Editing a nanobody against a DUF4351 domain-containing protein

Target sequence, from a Pseudomonadota protein and possibly just one domain of it: QGIQQGIQQGIQQGIQQGRVEGRHEGEALLLARLLARRFGPLPDWVDQRLAQASDDELNSWGEAMLSAPTLAAVFSERQH

Starting nanobody (VHH) sequence: EVQLVESGGGLVQAGGSLRLSCVASGIDISNDILAWYRQPPGNERDWVATIVEESAMYADSVKGRFTVSRDNAKNTLYLQMNSLEPEDTATYYCWDLDNQIWGQGTLVTVSS

Backbone model:
């Protein structure tokens, strides 16, 4: 029973990890599209920053880009 | 007159579902960046979700439970809220980034 639960949890964790990684990449791409739509063509440093971002940073910047006055301000907003 | 009007709020038991609507008048929201926000009682307005075209982004607290969508023929933005919890209690607002217009809000109360 414990071994079967361990295997099931391992399978579920693997599925969840794959979904989290795919969602993270999709959110980074969406955020890049939103930023470019609002602020124009993005400098290279934005792509690098997005590639290194945590889930928390992507969420923070996704919220911040809706109200920030400039591209740089999006990345300087305090995270919550 | 240009406005966004939210509806669909109400009282629901924990674990329940609601669908909120945001109908736009006087503007066409088909190509706009649209967002849902919520303001819990006594707290600041928090971002919930953003949609542009067919792509959406969600706050961590609602991922997997909430789905934003739009019906361009009805000029309407939707928020489907499933697996509701008491922490989801708030006034929900829609916002159009491109026109910089807020709706007036619809109250959602989730009882335990």
């Amino acid at each position: 029973q414990g071994i079967q639960q361990g295997i099931q949890q391992g399978i579920q964790q693997g599925i969840q990890q794959g979904r989290v990684e795919g969602r993270h990449e999709g959110e980074a791409l969406l955020l890049a599209r939103l930023l470019a739509r609002r602020f124009g063509p993005l400098p290279d440093w934005v792509d690098q920053r997005l590639a290194q971002a945590s889930d928390d940073e992507l969420n923070s910047w996704g919220e911040a880009m809706l109200s920030a006055p400039t591209l740089a301000a999006v990345f300087s907003e305090r995270q919550h | 007159e240009v406005q966004l009007v939210e509806s669909g709020g109400g009282l629901v038991q924990a674990g329940g579902s609601l669908r909120l609507s945001c109908v736009a008048s006087g503007i066409d929201i088909s190509n706009d960046i649209l967002a849902w926000y919520r303001q819990p009682p006594g707290n600041e307005r928090d971002w919930v979700a953003t949609i542009v075209e067919e792509s959406a982004m969600y706050a961590d607290s609602v991922k997997g439970r909430f789905t934003v969508s739009r019906d361009n023929a009805k000029n309407t933005l939707y928020l489907q809220m499933n697996s509701l919890e008491p922490e989801d209690t708030a006034t929900y607002y829609c916002w159009d980034l491109d026109n910089q217009i807020w709706g007036q809000g619809t109250l959602v109360t989730v009882s335990s």

The site is helical, with the target's Leu30, Leu34 and Leu66 offering nonpolar surface and its Arg33 and Arg37 offering positive charge. At the start, the binder's Ile33 in CDR1 and Thr50, Val52, Ser55 and Met57 in CDR2 cover Leu30 and Leu34, while its framework Tyr37 and Trp47 and CDR3 Trp95 gather around Leu66. Residues are numbered sequentially along each chain, not by an antibody scheme.

All structures and binding effects here are computed by a model, not measured. Every edit is in the binder, and each mutant is built on and compared with the template, the best design so far.

1. The mutant carrying E53I and A59T, both in CDR2, scores below the template. The binder's Glu53 forms a salt bridge with the target's Arg33, which uncharged isoleucine cannot make, while the binder's Ala59 only grazes the target's Asn59. The model cannot place this mutant reliably, so its contacts are unknown. Losing the charge pair is a plausible cause, but the two edits cannot be separated.

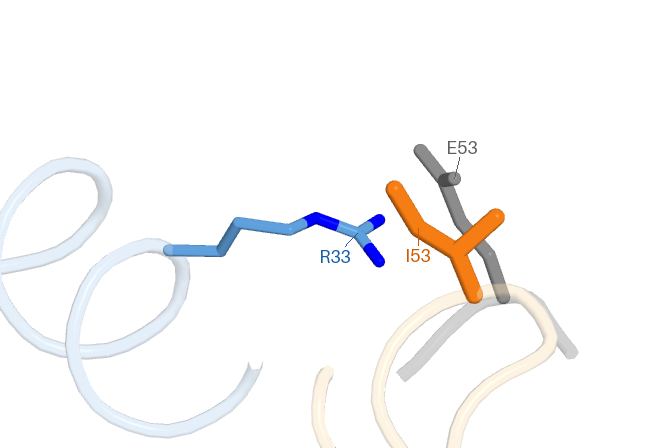
E53I beside the target's Arg33, with the mutant laid onto the template's pose, the old side chain in gray, the new one in orange and target residues in blue. Only one of the repeated predictions is pictured each time, with dashes for its possible hydrogen bonds; some don't hold up in repeat predictions, and the text doesn't count them.

2. S55M and Y58T in CDR2 are together computed to be favorable. Like the serine before it, Met55 rests against the target's Leu30, but its longer, nonpolar side chain may suit a leucine better. Thr58 merely brushes the target's Asn59, as the tyrosine did. Nearby, the binder's framework Asp60 gains a backbone hydrogen bond and close contact with Asn59. Neither edit can be credited alone, and both enter the template.

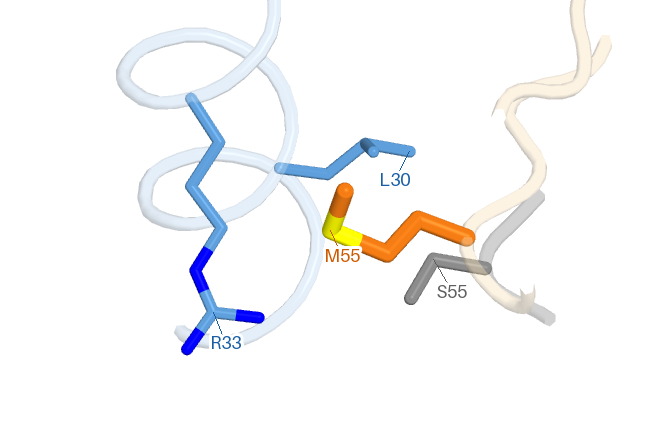
S55M with the target's Leu30 and Arg33.

3. D98Y in CDR3 is predicted to be deleterious. Asp98 forms a salt bridge with the target's Arg37, whereas the bulky, neutral tyrosine finds no lasting contact with the target. The binder's Glu53 picks up a bridge to Arg37, but this apparently does not make up for the loss. Asp98 stays.

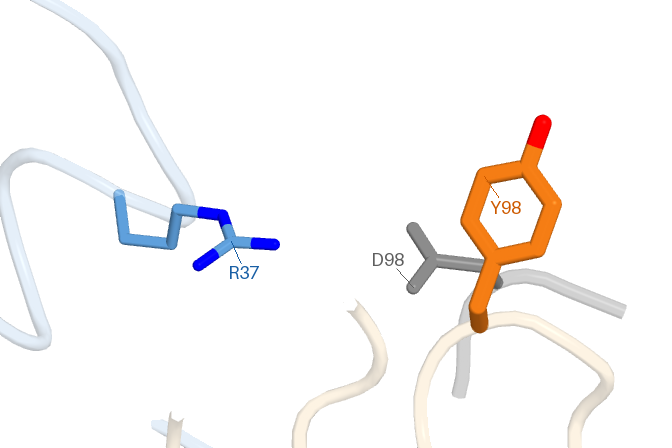
D98Y with the target's Arg37.

4. Combining A56E in CDR2 with Q100K in CDR3 is predicted to destabilize the complex greatly. The binder's Ala56 sits at the fringe of the target's Leu30, and Gln100 has no consistent contact. The mutant's position on the target is uncertain. A carboxylate beside a leucine could be costly, as could extra positive charge on a binder that faces arginines, but such marginal contacts do not explain a drop this large.

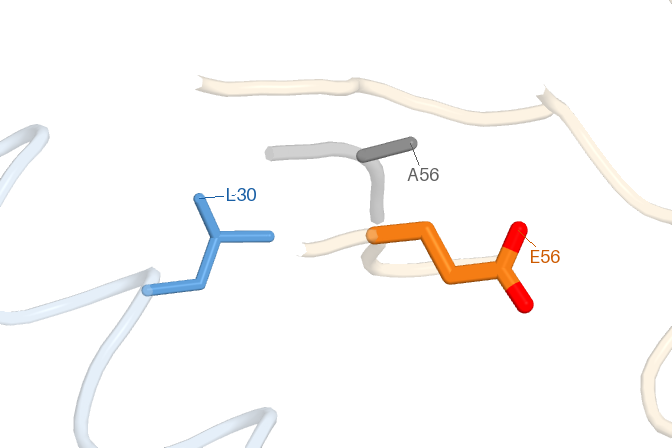
A56E with the target's Leu30.

5. T50L and A59E, both in CDR2, are predicted to be harmful as a pair. Thr50 lies against the target's Leu34, and the binder's Ala59 is just within reach of the target's Asn59. Leucine might seem a natural partner for Leu34, yet no dependable binding mode emerges. It may be too large for the space, or the new glutamate may be poorly tolerated.

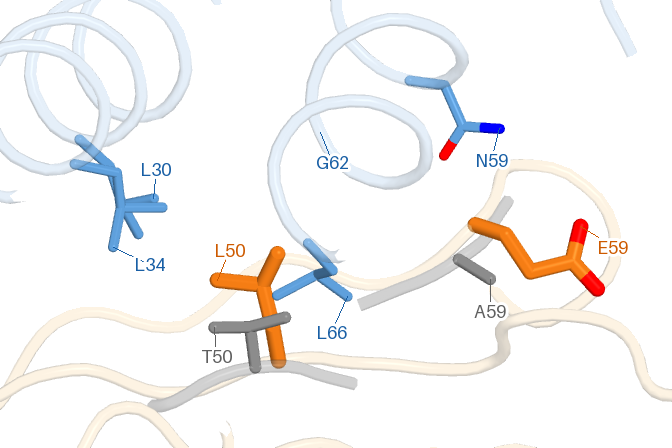
T50L and A59E among the target's Leu30, Leu34, Asn59, Gly62 and Leu66.

6. With D32T in CDR1 and T50I in CDR2, the mutant scores below the template. The first edit removes a negative charge at the edge of the target's Arg37. The second keeps threonine's branched shape next to the target's Leu34 but trades its hydroxyl for a larger nonpolar group. The model again settles on no clear arrangement, and either edit could be responsible.

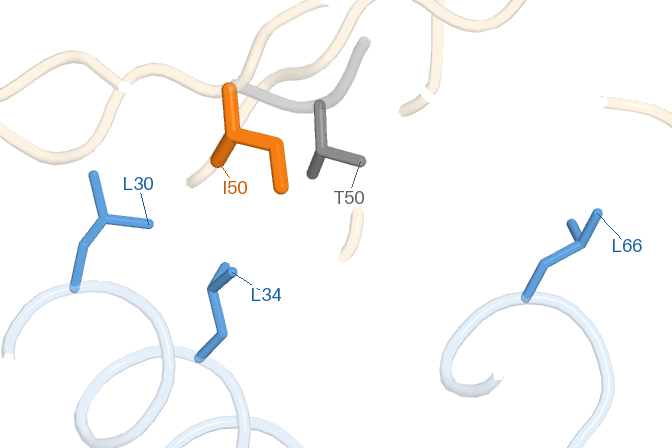
T50I with the target's Leu30, Leu34 and Leu66.

7. D98M, alone in CDR3, is computed to be strongly unfavorable. Methionine cannot reproduce the salt bridge from Asp98 to the target's Arg37, and the mutant cannot be positioned with confidence. Since both an aromatic ring and a flexible nonpolar chain lose ground here, the likely requirement is the negative charge itself.

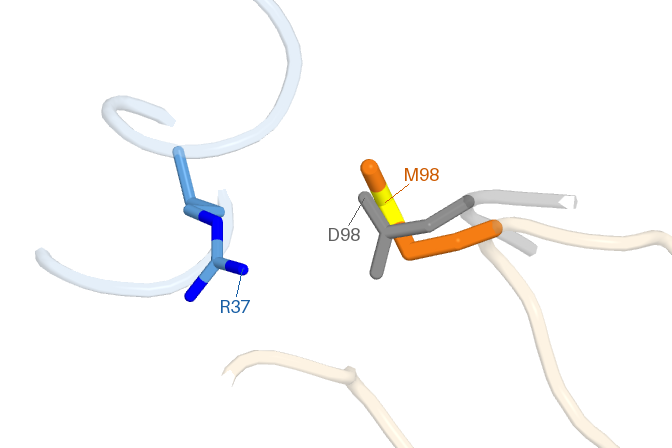
D98M with the target's Arg37.

8. The CDR2 pair A56I and A59L scores far below the template. These alanines make only glancing contact with the target's Leu30 and Asn59, respectively, and enlarging them leaves the binding mode unresolved. Every mutant that replaces either alanine has scored lower, which suggests little room at these positions, although each of those mutants carries a second edit.

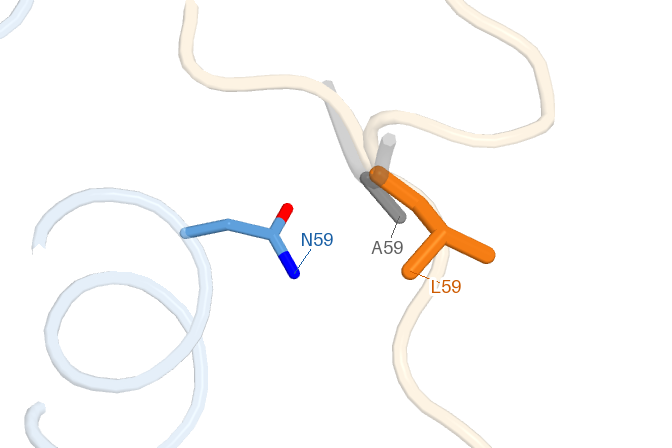
A59L beside the target's Asn59, with the mutant laid onto the template's pose.

9. N31V in CDR1 plus L97R in CDR3 is predicted to be very harmful. Asn31 makes a backbone hydrogen bond with the target's Arg37, and Leu97 nestles against the target's Arg38 and Leu66. No trustworthy structure results. An arginine at 97 would bring like charges together and remove a nonpolar partner for Leu66, a reasonable explanation, though the valine may also contribute.

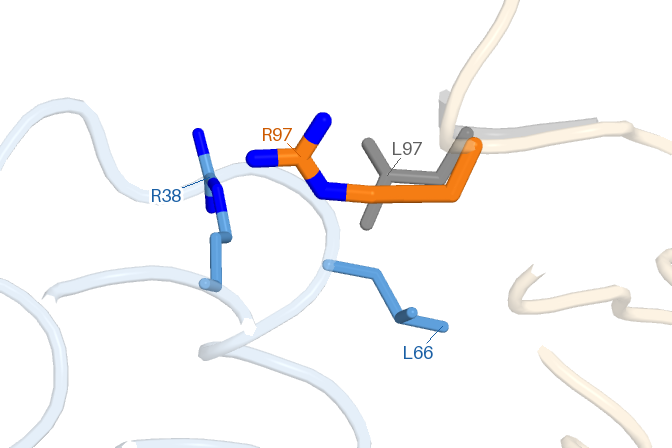
L97R beside the target's Arg38 and Leu66, with the mutant laid onto the template's pose.

10. V52F in CDR2 is predicted to stabilize the complex. The valine contacts the target's Leu34, while the phenylalanine keeps that contact and extends to the target's Arg37. The binder's Met55 also comes to rest against the target's Leu29. An aromatic ring can cover a leucine and lie along an arginine side chain at once, which probably accounts for the gain. Phe52 is carried forward.

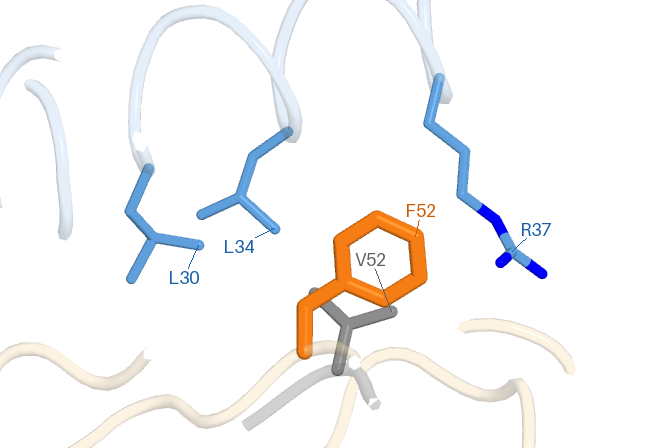
V52F with the target's Leu30, Leu34 and Arg37.

11. Shortening a CDR3 side chain with L97V is predicted to be neutral. Leucine reaches the target's Arg38 and Leu66, and valine keeps only Leu66. The contact with Arg38 therefore seems dispensable while a nonpolar group still meets Leu66. The template retains Leu97.

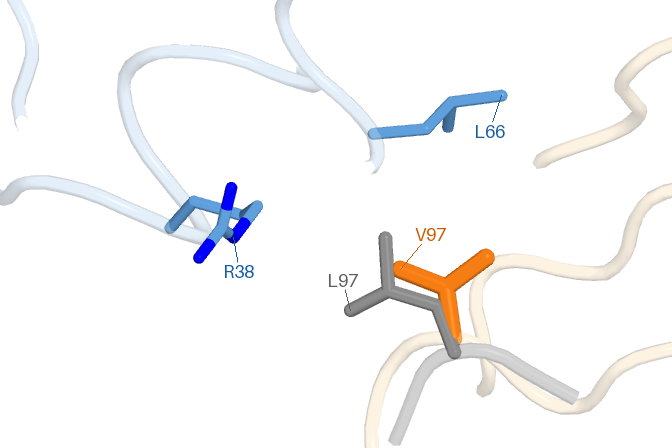
L97V with the target's Arg38 and Leu66.

12. Two adjacent CDR1 edits, D32Y and I33N, are computed to be highly unfavorable. The binder's Ile33 leans on the target's Leu34 and Arg37, and Asp32 skirts that same arginine. Where the mutant would sit is unclear. It puts a polar amide against a leucine and also removes an acid near a positive charge, so the loss could come from either or both.

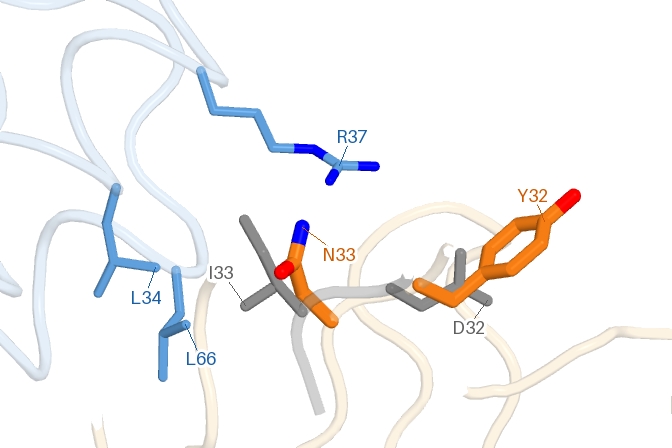
I33N and D32Y near the target's Leu34, Arg37 and Leu66, with the mutant laid onto the template's pose.

13. Pairing E54G in CDR2 with L97V in CDR3 is predicted to be beneficial. Val97 again keeps the target's Leu66 and gives up Arg38. Because that edit alone is neutral on the same template, the gain probably comes from E54G or from the combination. The contacts do not explain it, as neither Glu54 nor Gly54 holds on to the target; glycine may let the loop turn more easily. Both edits join the template.

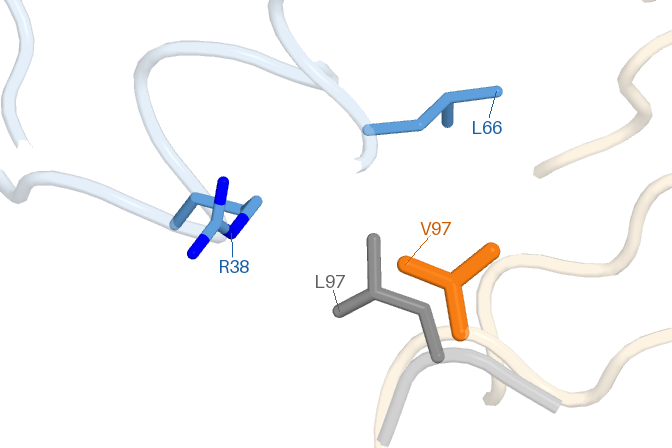
L97V with the target's Arg38 and Leu66.

14. M55K in CDR2, with the reversal V97L in CDR3, scores far below the template. Met55 now spans the target's Leu29, Leu30 and Arg33, but lysine retains only Leu30, and the binder's Asp60 loses its backbone hydrogen bond and close contact with the target's Asn59. The binder's Met57 newly reaches the target's Leu58. Either residue at 97 touches Leu66, and the two scored alike earlier, so the likelier cause is lysine's positive charge amid leucines and next to Arg33.

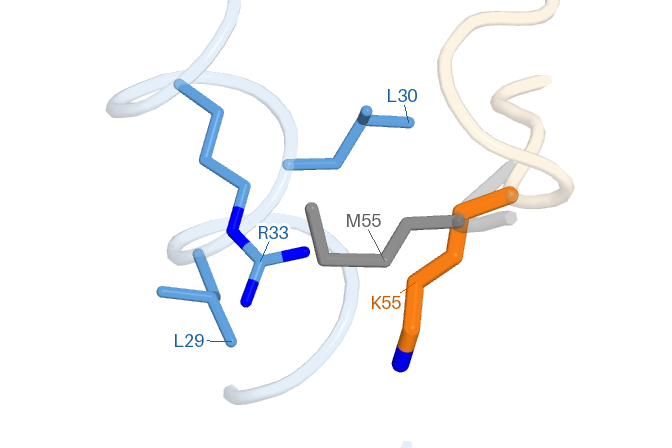
M55K with the target's Leu29, Leu30 and Arg33.

15. F52N in CDR2 and V97T in CDR3 are together predicted to be severely deleterious. In this template Phe52 covers the target's Leu30, Arg33, Leu34 and Arg37, whereas asparagine just skims Arg37. Threonine, though shaped like valine, loosens the contact with the target's Leu66 and only grazes Arg38. The binder also loses a salt bridge that Asp32 now makes with Arg37, and the contact between Trp47 and the target's Asn59. Both edits put polar groups on nonpolar surface, and they may share the cost.

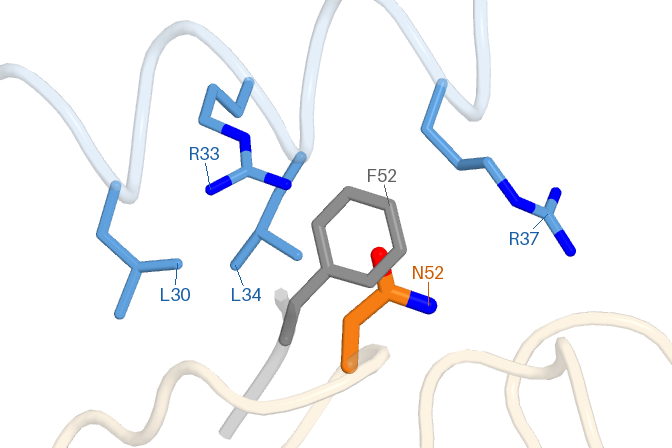
F52N with the target's Leu30, Arg33, Leu34 and Arg37.

16. The combination of N31L in CDR1 and T50Y in CDR2 is predicted to destabilize the complex sharply. Where Thr50 meets only the target's Leu34, tyrosine also reaches Leu30, Gly62 and Met65 and hydrogen bonds to the backbone of Gly62. The binder's Trp47, Met57 and Val97 gain contacts too. However, Leu31 lacks the backbone hydrogen bond of Asn31 to the target's Arg37 and only brushes Arg33. The binder's Asp32 and Glu53 lose their salt bridges, and Phe52 leaves Leu34. The large ring may wedge the loops out of place, though N31L could also be responsible. Added contacts need not compensate for those they displace.

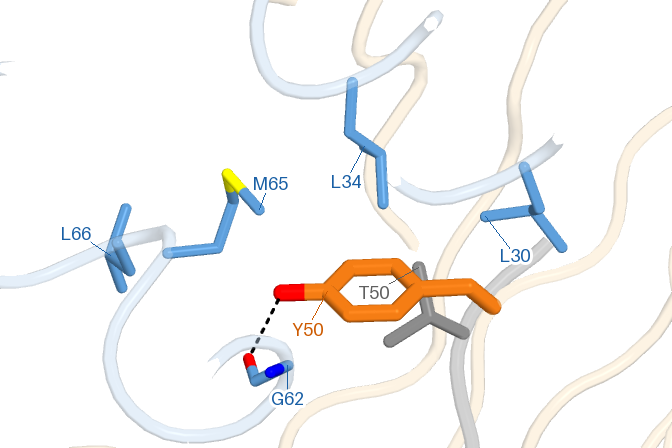
T50Y with the target's Leu30, Leu34, Gly62, Met65 and Leu66.

17. E53D in CDR2 is predicted to be harmless, with no clear gain. Aspartate is shorter than glutamate but still forms the salt bridge with the target's Arg33. Taken with the lower-scoring mutant that carries isoleucine here, this suggests that charge matters more than length. The template keeps Glu53.

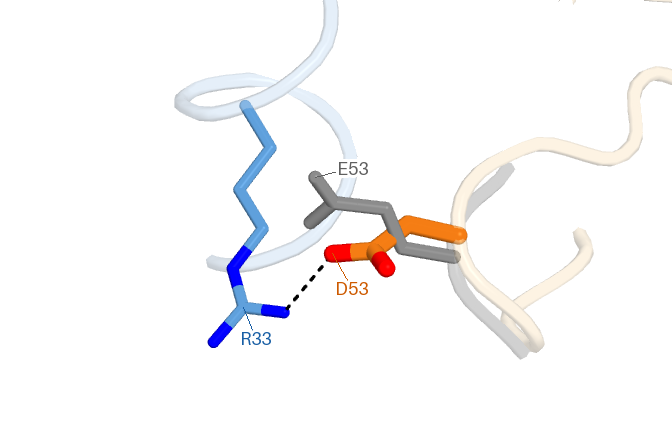
E53D with the target's Arg33.

The best design carries V52F, E54G, S55M, Y58T and L97V. It scores far above the starting nanobody, and its predicted interface is moderately confident.

Final sequence: EVQLVESGGGLVQAGGSLRLSCVASGIDISNDILAWYRQPPGNERDWVATIFEGMAMTADSVKGRFTVSRDNAKNTLYLQMNSLEPEDTATYYCWDVDNQIWGQGTLVTVSS

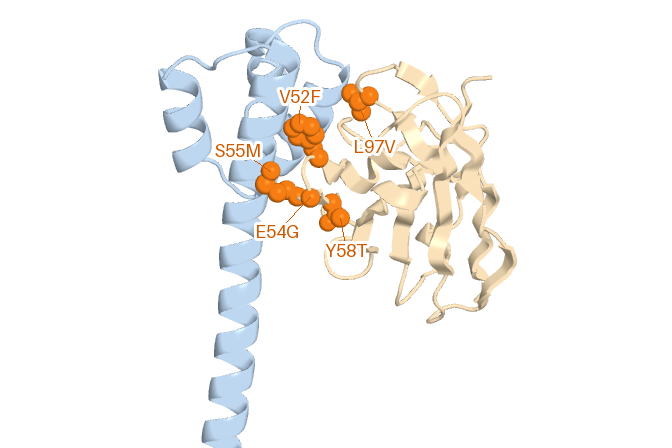
The whole final complex, with the target in pale blue, the binder in pale orange and the side chains that differ from the start as orange spheres.

Against this target, the predictions favor nonpolar cover for the leucines and acids for the arginines. In the binder, that means an aromatic ring at 52 across the target's Leu30, Arg33, Leu34 and Arg37, supported by Ile33, Met55 and Met57. Valine or leucine at 97 joins the binder's Tyr37 and Trp95 around the target's Leu66. Asp98 and Asp32 pair with the target's Arg37, which also hydrogen bonds to Asn31, and either acid at 53 serves the target's Arg33. From the framework, the binder's Trp47 and Asp60 meet the target's Asn59, and Lys63 pairs with the target's Glu27. Glycine at 54 appears helpful without touching the target.

The clearest thing the predictions disfavor is replacing the acid at binder position 98 with a neutral side chain. On weaker evidence from paired edits, they also argue against positive charge at 55 or 97, polar side chains at 33, 52 or 97, losing Asn31 or the acids at 32 and 53, and enlarging the small residues at 50, 56 and 59.